The target is a thioredoxin family protein from a Spirochaetales bacterium. Its binding site spans several loops and the neighboring helices, mixing aromatic, aliphatic and charged side chains.

Target sequence: MSNRISQDRLAKALHDALTWSEFVDRMQVNKDRIEENFRAHQLTASDRAVLSRLPCRLTVLALVHDWCGDVAANLPILARFEEAGYIKLAILEKNPHNTDLGLLYPHRSGEVHIPIYIAYDDQLQEQGHFIERSARLDALMASWTEEFWQKNSQLTRAAEFSQLEESTKTQLLLWLNNRRNEVRDQERSDMAAWLSEGSFKK

The starting design, a 73-residue minibinder: SQAKVDRLKAEFLKAFAKGKNVGARELFERLMEKEDLMTEELYAKMYKLYRKLMERMADSGDGDGYFFFRRRR

Predicted starting complex, target first:
Amino acid sequence: MSNRISQDRLAKALHDALTWSEFVDRMQVNKDRIEENFRAHQLTASDRAVLSRLPCRLTVLALVHDWCGDVAANLPILARFEEAGYIKLAILEKNPHNTDLGLLYPHRSGEVHIPIYIAYDDQLQEQGHFIERSARLDALMASWTEEFWQKNSQLTRAAEFSQLEESTKTQLLLWLNNRRNEVRDQERSDMAAWLSEGSFKK
Amino acid sequence: SQAKVDRLKAEFLKAFAKGKNVGARELFERLMEKEDLMTEELYAKMYKLYRKLMERMADSGDGDGYFFFRRRR
Repeated sequence: MSNRISQDRLAKALHDALTWSEFVDRMQVNKDRIEENFRAHQLTASDRAVLSRLPCRLTVLALVHDWCGDVAANLPILARFEEAGYIKLAILEKNPHNTDLGLLYPHRSGEVHIPIYIAYDDQLQEQGHFIERSARLDALMASWTEEFWQKNSQLTRAAEFSQLEESTKTQLLLWLNNRRNEVRDQERSDMAAWLSEGSFKK
Repeated sequence: SQAKVDRLKAEFLKAFAKGKNVGARELFERLMEKEDLMTEELYAKMYKLYRKLMERMADSGDGDGYFFFRRRR
């Protein structure tokens, strides 16, 4: 049993944290998108069955910021889990004063990627963490990107996103966003499974 | 490294100045992945420009809401 964030540091983080409604009220960008995703996510009987296996109400510390599209997509899922009583959600807006926290949970690339969700039991012992997106969603996004190019062969492909024409960037991002919206139920199911199976049972 | 922060900052500012809105948004997001290497002053300055970028994108119709209408023509 070993928390990456010390108990003293965790207590400060939880004290400083925002509620879901406070975070949404403070958002300067992506506010319409996060609200749309919250409305679109509704817990099914299957979601509730999975989450009911939790032996306690988890505290989930979320390191996020409003500029991140992945936050706009999946933080609303955790907000629905909180609304239903399965977790307590504690939201920290990333800023230069709390970079120490994100550095403890590097993405496999070695960089800090958000969102970072850290699950704690009712004794504040760390149960697991989640970074950015599930492996399933990563694979889907790669597949959707390749599908985009196959369906739009008239558009000039480039090795790096930054080298694409602006109109192509716009079309690709819209395509990926629309495809992600089509799998909201699967994304939510994967998050529920993470909480109940991956983070808790080792 | 700090050199990557300096390069991403320069690329963001160049894209922003040229009106390459989507590219600038992507560069900002990559820059923010290096937040731990930024001073509070630099962070605040870049975020302020990012908010201007989002206002500019909303005005020009390059934002998320505008994509819906353009796709439906």

All structures and effects here come from comparing computed models, not from measurements. Each variant is built on the best design so far, the current lead, and judged against it. Replaced residues always belong to the binder, and the partners they touch belong to the target.

What do R25Y and K34R do together? Arg25 sits near the target's like-charged Arg33, and Lys34 forms a salt bridge with Glu111. The pair is predicted to destabilize the complex. The variant cannot be placed reliably on the target, so the cause is unclear.

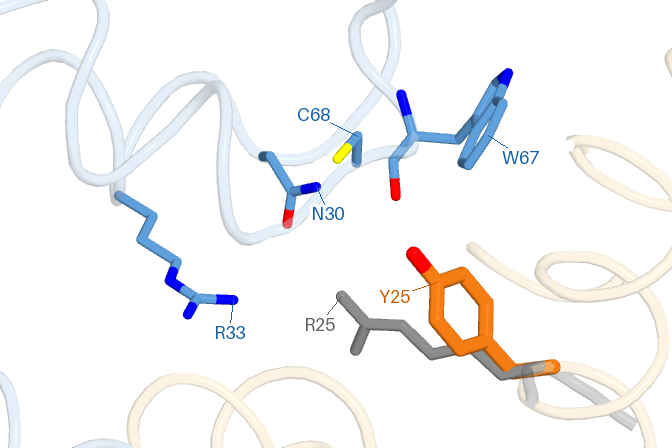
R25Y overlaid on the earlier pose, with the old side chain gray, the new one orange, and target Asn30, Arg33 and Trp67 blue. Throughout, dashed lines are the polar contacts of just the one model drawn; a bond that most other predictions lack is treated as absent in the text.

How about F28Y with E35S? Phe28 rests on the target's Trp67, while Glu35 pairs with Lys94 and hydrogen-bonds to the Asn95 backbone. The predicted effect is negative, with no dependable pose. Serine may be too short to keep glutamate's bonds.

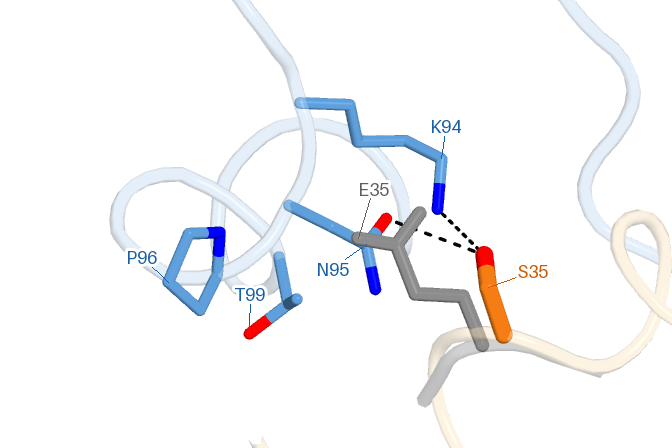
E35S beside target Lys94, Asn95 and Thr99.

What follows from D36S and D64Q? Asp36 lies against the target's Thr99 and Leu103, and Asp64 grazes Arg33. The variant is predicted to be neutral and is not kept. The binder shifts, with Ser36 just reaching Leu103 and Gln64 brushing Leu174.

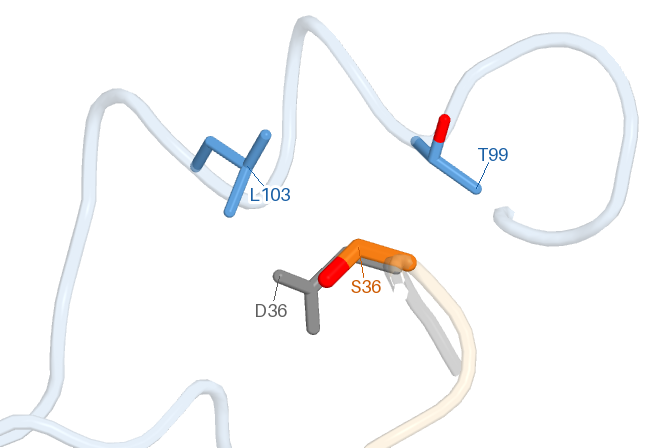
D36S beside target Thr99 and Leu103.

What if E33Q accompanies Y50W? Glu33 touches the target's His113, near the like-charged Glu132, and Tyr50 contacts Val29 and Trp67. A large predicted loss follows. Without a trustworthy pose, neither replacement can be singled out.

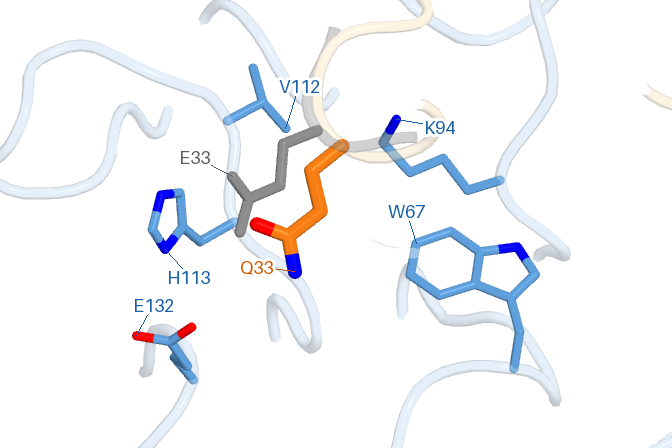
E33Q near target Trp67, His113 and Glu132.

How do E29H and R72Y fare? Glu29 leans on the target's Trp67, while Arg72, in the binder's tail, has no steady partner. They are predicted to stabilize the complex, and both enter the current lead. In a shifted pose, His29 adds a hydrogen bond to the Trp67 backbone. Tyr72 settles among target residues including Trp149, Phe161, Leu164 and Leu172, and bonds to the Ala158 backbone. A ring with a polar tip plausibly suits this hydrophobic pocket, though either replacement could drive the gain.

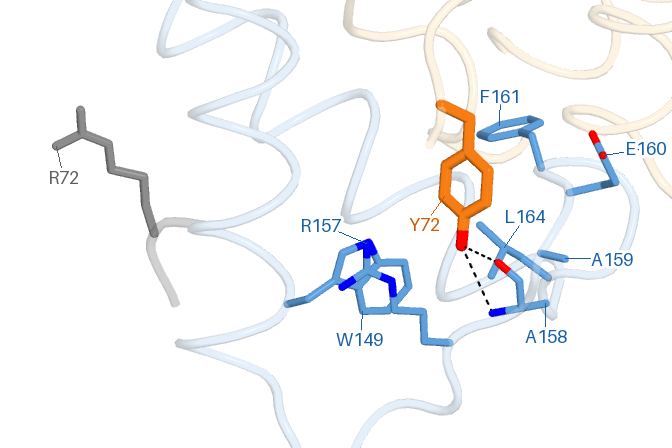
R72Y near target Trp149, Ala158 and Phe161, with the old binder overlaid on the new pose.

What comes of E35Q, D36F, Y43W and G63E? Glu35 pairs with the target's Lys94, Asp36 meets Thr99 and Leu103, Tyr43 hydrogen-bonds to His65, and Gly63 skims Arg33. Predicted affinity is much lower, and no reliable pose emerges. Removing the Glu35 charge and Tyr43 hydroxyl may contribute.

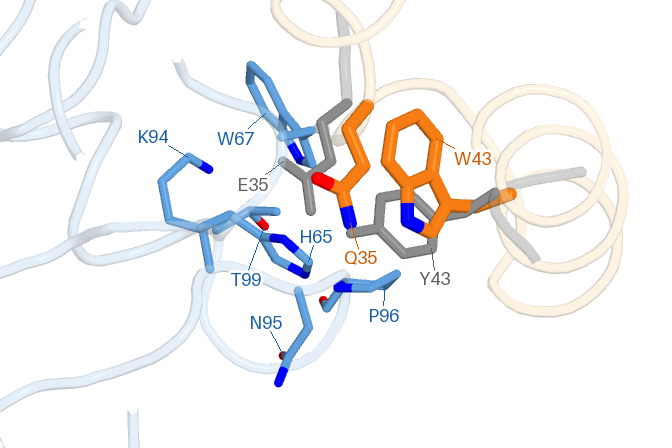
E35Q and Y43W overlaid on the earlier pose, near target His65, Lys94 and Pro96.

What about G23T, G63D, Y66F and R70S? The Gly23 backbone bonds to the target's Glu166, Gly63 skims Arg33, Tyr66 contacts Gly69 and Asn177, and Arg70 touches His113 and pairs with Glu132. The predicted gain is large, and all four join the current lead. Thr23 keeps the backbone bond and adds hydrogen bonds to Glu166 and Lys169, while Asp63 forms a salt bridge with Arg33. Phe66 lies on Leu173, and Ser70 makes only faint contact. Binder Glu26 also gains a salt bridge to target Lys169. The added polar links probably help outweigh the lost Arg70 pairing.

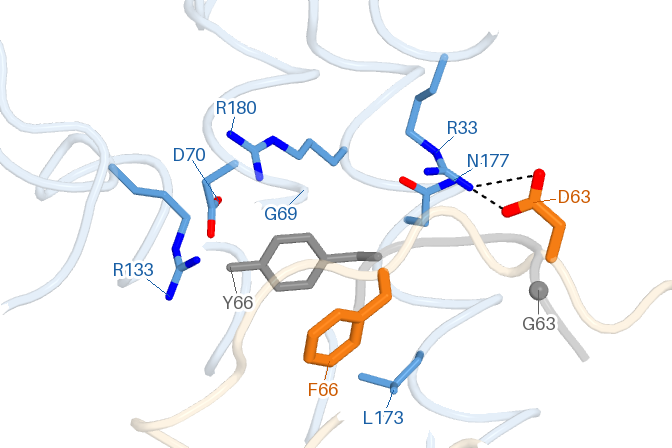
Y66F and G63D with target Arg33, Leu173 and Asn177.

Do Y43F and D62Q change anything? Tyr43 hydrogen-bonds to the target's His65 and touches Pro96, while Asp62 has no lasting contact. The predicted effect is strongly negative. Phe43 meets His65 and Asn95 without the hydrogen bond, and Gln62 grazes Thr170. The missing hydroxyl is the likelier cause, though it is not tested alone.

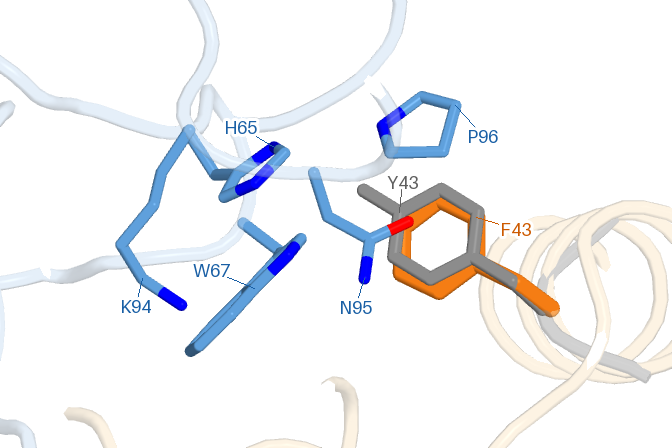
Y43F beside target His65, Asn95 and Pro96.

What happens with T23N, E35V, Y47N and Y72F? Thr23 bonds to the target's Glu166 and Lys169, Glu35 to Lys94, Tyr47 to Asp66, and Tyr72 to Ala158. The set is predicted to be highly deleterious. Asn23 keeps both partners, but Val35 loses the salt bridge, Asn47 hardly reaches His65 and Trp67, and Phe72 moves to lie against Phe161, Leu173 and Leu176. Several anchors seem to weaken at once.

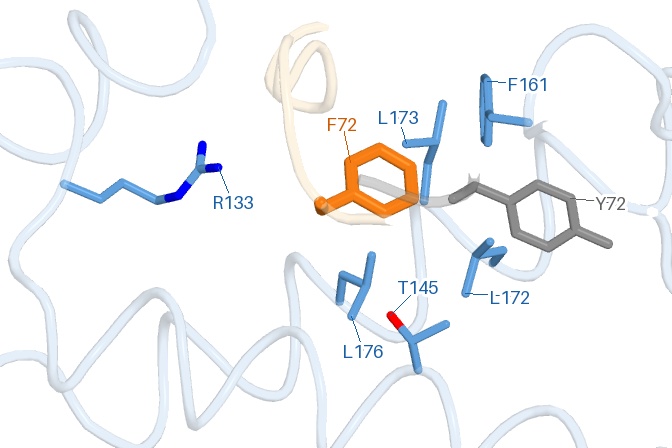
Y72F near target Phe161, Leu173 and Leu176, with the old binder overlaid on the new pose.

How does the complex respond to N21L, E33D, R71K and R73Q? The Asn21 backbone bonds to the target's Glu166, Glu33 contacts Glu111 and His113, and Arg71 and Arg73 pair with Asp138 and Glu160, respectively. Predicted affinity is about the same, so the current lead stays. Leu21 keeps the backbone bond, Asp33 loses His113, and both tail salt bridges disappear, suggesting they contribute little.

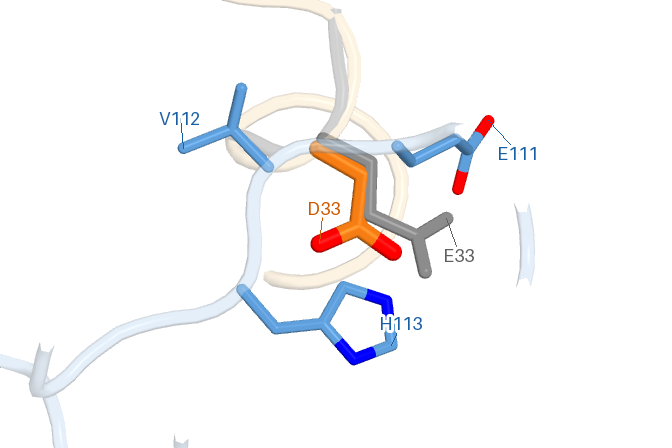
E33D beside target Glu111, Val112 and His113.

And R25M with R71V? Arg25 brushes the target's Leu173, while Arg71 pairs with Asp138 near the like-charged Arg108. The predicted effect is neutral, and neither is retained. Met25 has no steady partner and Val71 meets Phe161, perhaps trading a salt bridge for nonpolar contact.

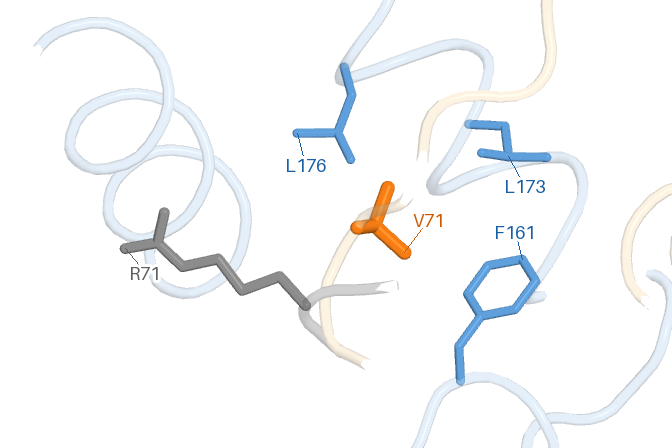
R71V near target Phe161, Leu173 and Leu176, with the old binder overlaid on the new pose.

What do D36T, R51L, F67Q and Y72K bring? Asp36 touches the target's Thr99 and Leu103, and Arg51 touches Gln28 and Val29. Phe67 lies against Met141, Leu176 and Asn177, and Tyr72 fills its pocket. The result is a predicted loss. Thr36 keeps Leu103, Leu51 keeps Gln28, and Gln67 bonds to Arg33. Lys72 finds no stable contact, so the vacated pocket is a likely cause.

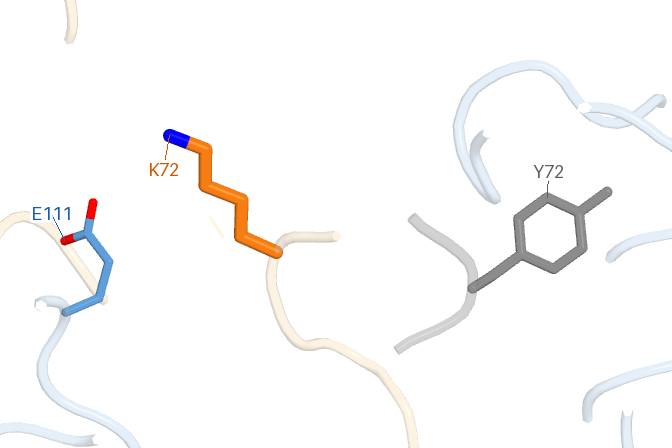
Y72K with target Glu111, the old binder overlaid on the new pose.

What is the effect of E33A, K34A, D63A and F68L? Glu33 bonds to the target's His113, Lys34 pairs with Glu111, and Asp63 with Arg33. Phe68 touches His113 and bonds through its backbone to Arg133. This variant is predicted to destabilize the complex greatly. The alanines make little or no contact, and Leu68 moves to Gly69 and Asn177. The broken salt bridges may explain part of the loss.

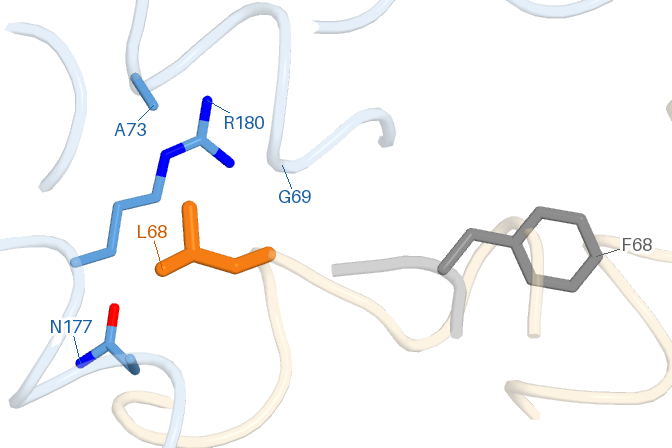
F68L near target Gly69 and Asn177, with the old binder overlaid on the new pose.

Where do D64M and F67E lead? Asp64 contacts the target's Leu173, Leu174 and Asn177, and Phe67 contacts Met141, Leu176 and Asn177. Predicted affinity is essentially unchanged, and the current lead stands. The Met64 backbone bonds to Arg33, while Glu67 bonds to the Gly69 and Asp70 backbones. The tail apparently compensates by rearranging.

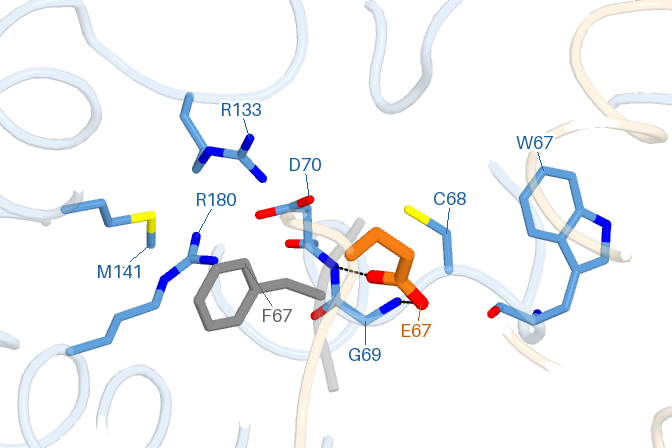
F67E among target Cys68, Gly69, Asp70 and Arg133.

How do M32A, E33L, M54I and F66E compare? Met32 rests on the target's Trp67, Glu33 on Glu111 and His113, Met54 on Val29, and Phe66 on Leu173. Together they are predicted to be deleterious. Ala32 and Leu33 touch Trp67 and Ile54 keeps Val29, but Glu66 leaves Leu173, possibly because a charge suits that nonpolar surface poorly.

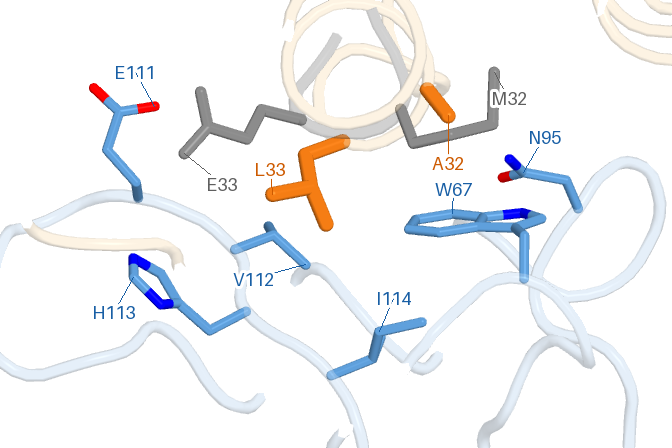
E33L and M32A near target Trp67, Asn95 and His113.

What results from E33P, K34R, F67Y and F69W? Glu33 bonds to the target's His113, Lys34 pairs with Glu111, and both phenylalanines touch Leu176. Predicted affinity is far lower, and the binder's placement is uncertain. Proline may disrupt the binder's second helix, though no contacts are available to support this.

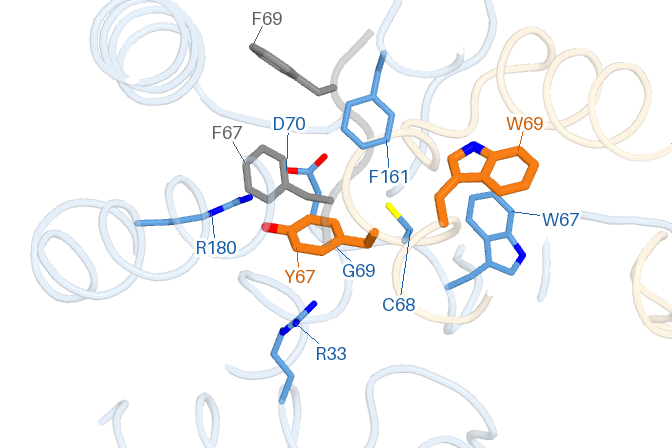
F67Y and F69W with target Arg33, Trp67 and Phe161.

What if H29W is paired with M32V? His29 and Met32 both lie against the target's Trp67, with His29 also bonding to its backbone. The predicted loss is large, leaving no credible pose. A bulkier ring and a shorter, branched side chain may fit poorly around Trp67.

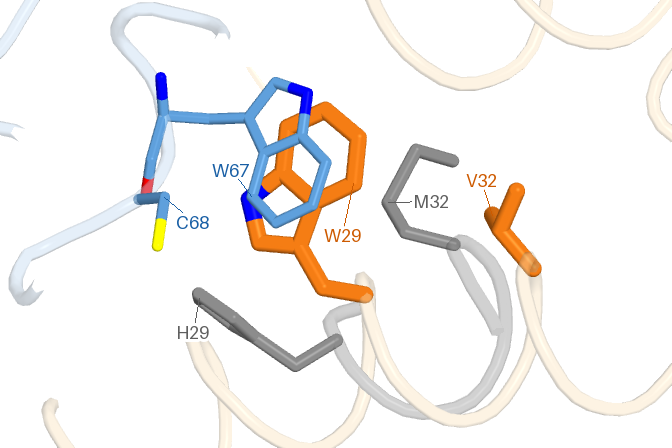
H29W and M32V overlaid on the earlier pose, beside target Trp67 and Cys68.

How do E40P, Y47K, F68S and Y72F play out? Glu40 hydrogen-bonds to the target's His97, Tyr47 to Asp66, and Tyr72 to Ala158, while Phe68 touches His113. The predicted effect is sharply negative. Pro40 only grazes Pro96 and His97, and the other three lose steady contact. Lost aromatic packing and hydrogen bonds probably both matter.

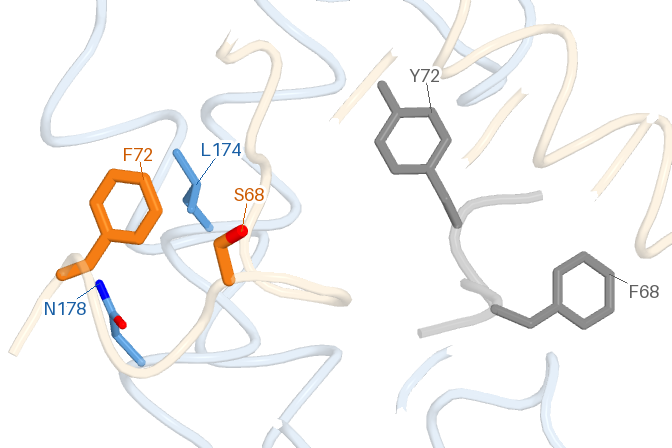
Y72F and F68S with target Leu174 and Asn178, the old binder overlaid on the new pose.

The best design overall carries G23T, E29H, G63D, Y66F, R70S and R72Y. Its interface is modelled with confidence, and its predicted affinity is much higher than the starting design's.

Its sequence: SQAKVDRLKAEFLKAFAKGKNVTARELFHRLMEKEDLMTEELYAKMYKLYRKLMERMADSGDDDGFFFFSRYR

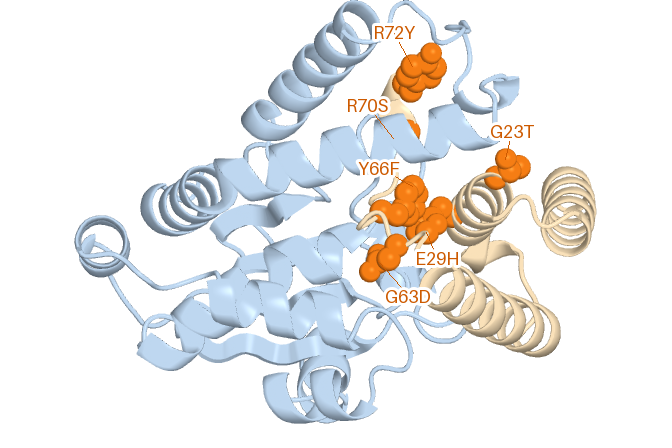
The final complex, with the target pale blue, the binder pale orange, and side chains that differ from the start as orange spheres.

So what does this target want from a binder? Because replacements come in groups, the preferences at single positions are inferences. The predictions favor surrounding target Trp67 with binder Phe28, His29, Met32, Tyr47 and Tyr50. They also favor tyrosines that both pack and hydrogen-bond: binder Tyr43 at target His65, Tyr47 at Asp66, and Tyr72 in the pocket lined by Trp149 and Phe161. Around these, they favor a small hydrogen-bonding residue at binder position 23, nonpolar rings at 66 and 68, and complementary charges, with binder Glu26, Lys34, Glu35 and Asp63 facing target Lys169, Glu111, Lys94 and Arg33, respectively.

Binder positions 21, 64, 71 and 73 appear tolerant. The predictions argue against removing the hydroxyl from binder Tyr43 or Tyr72, neutralizing Glu33 or Glu35, shortening Met32, or placing proline in the contacting helices, since every variant that does so shows a predicted loss.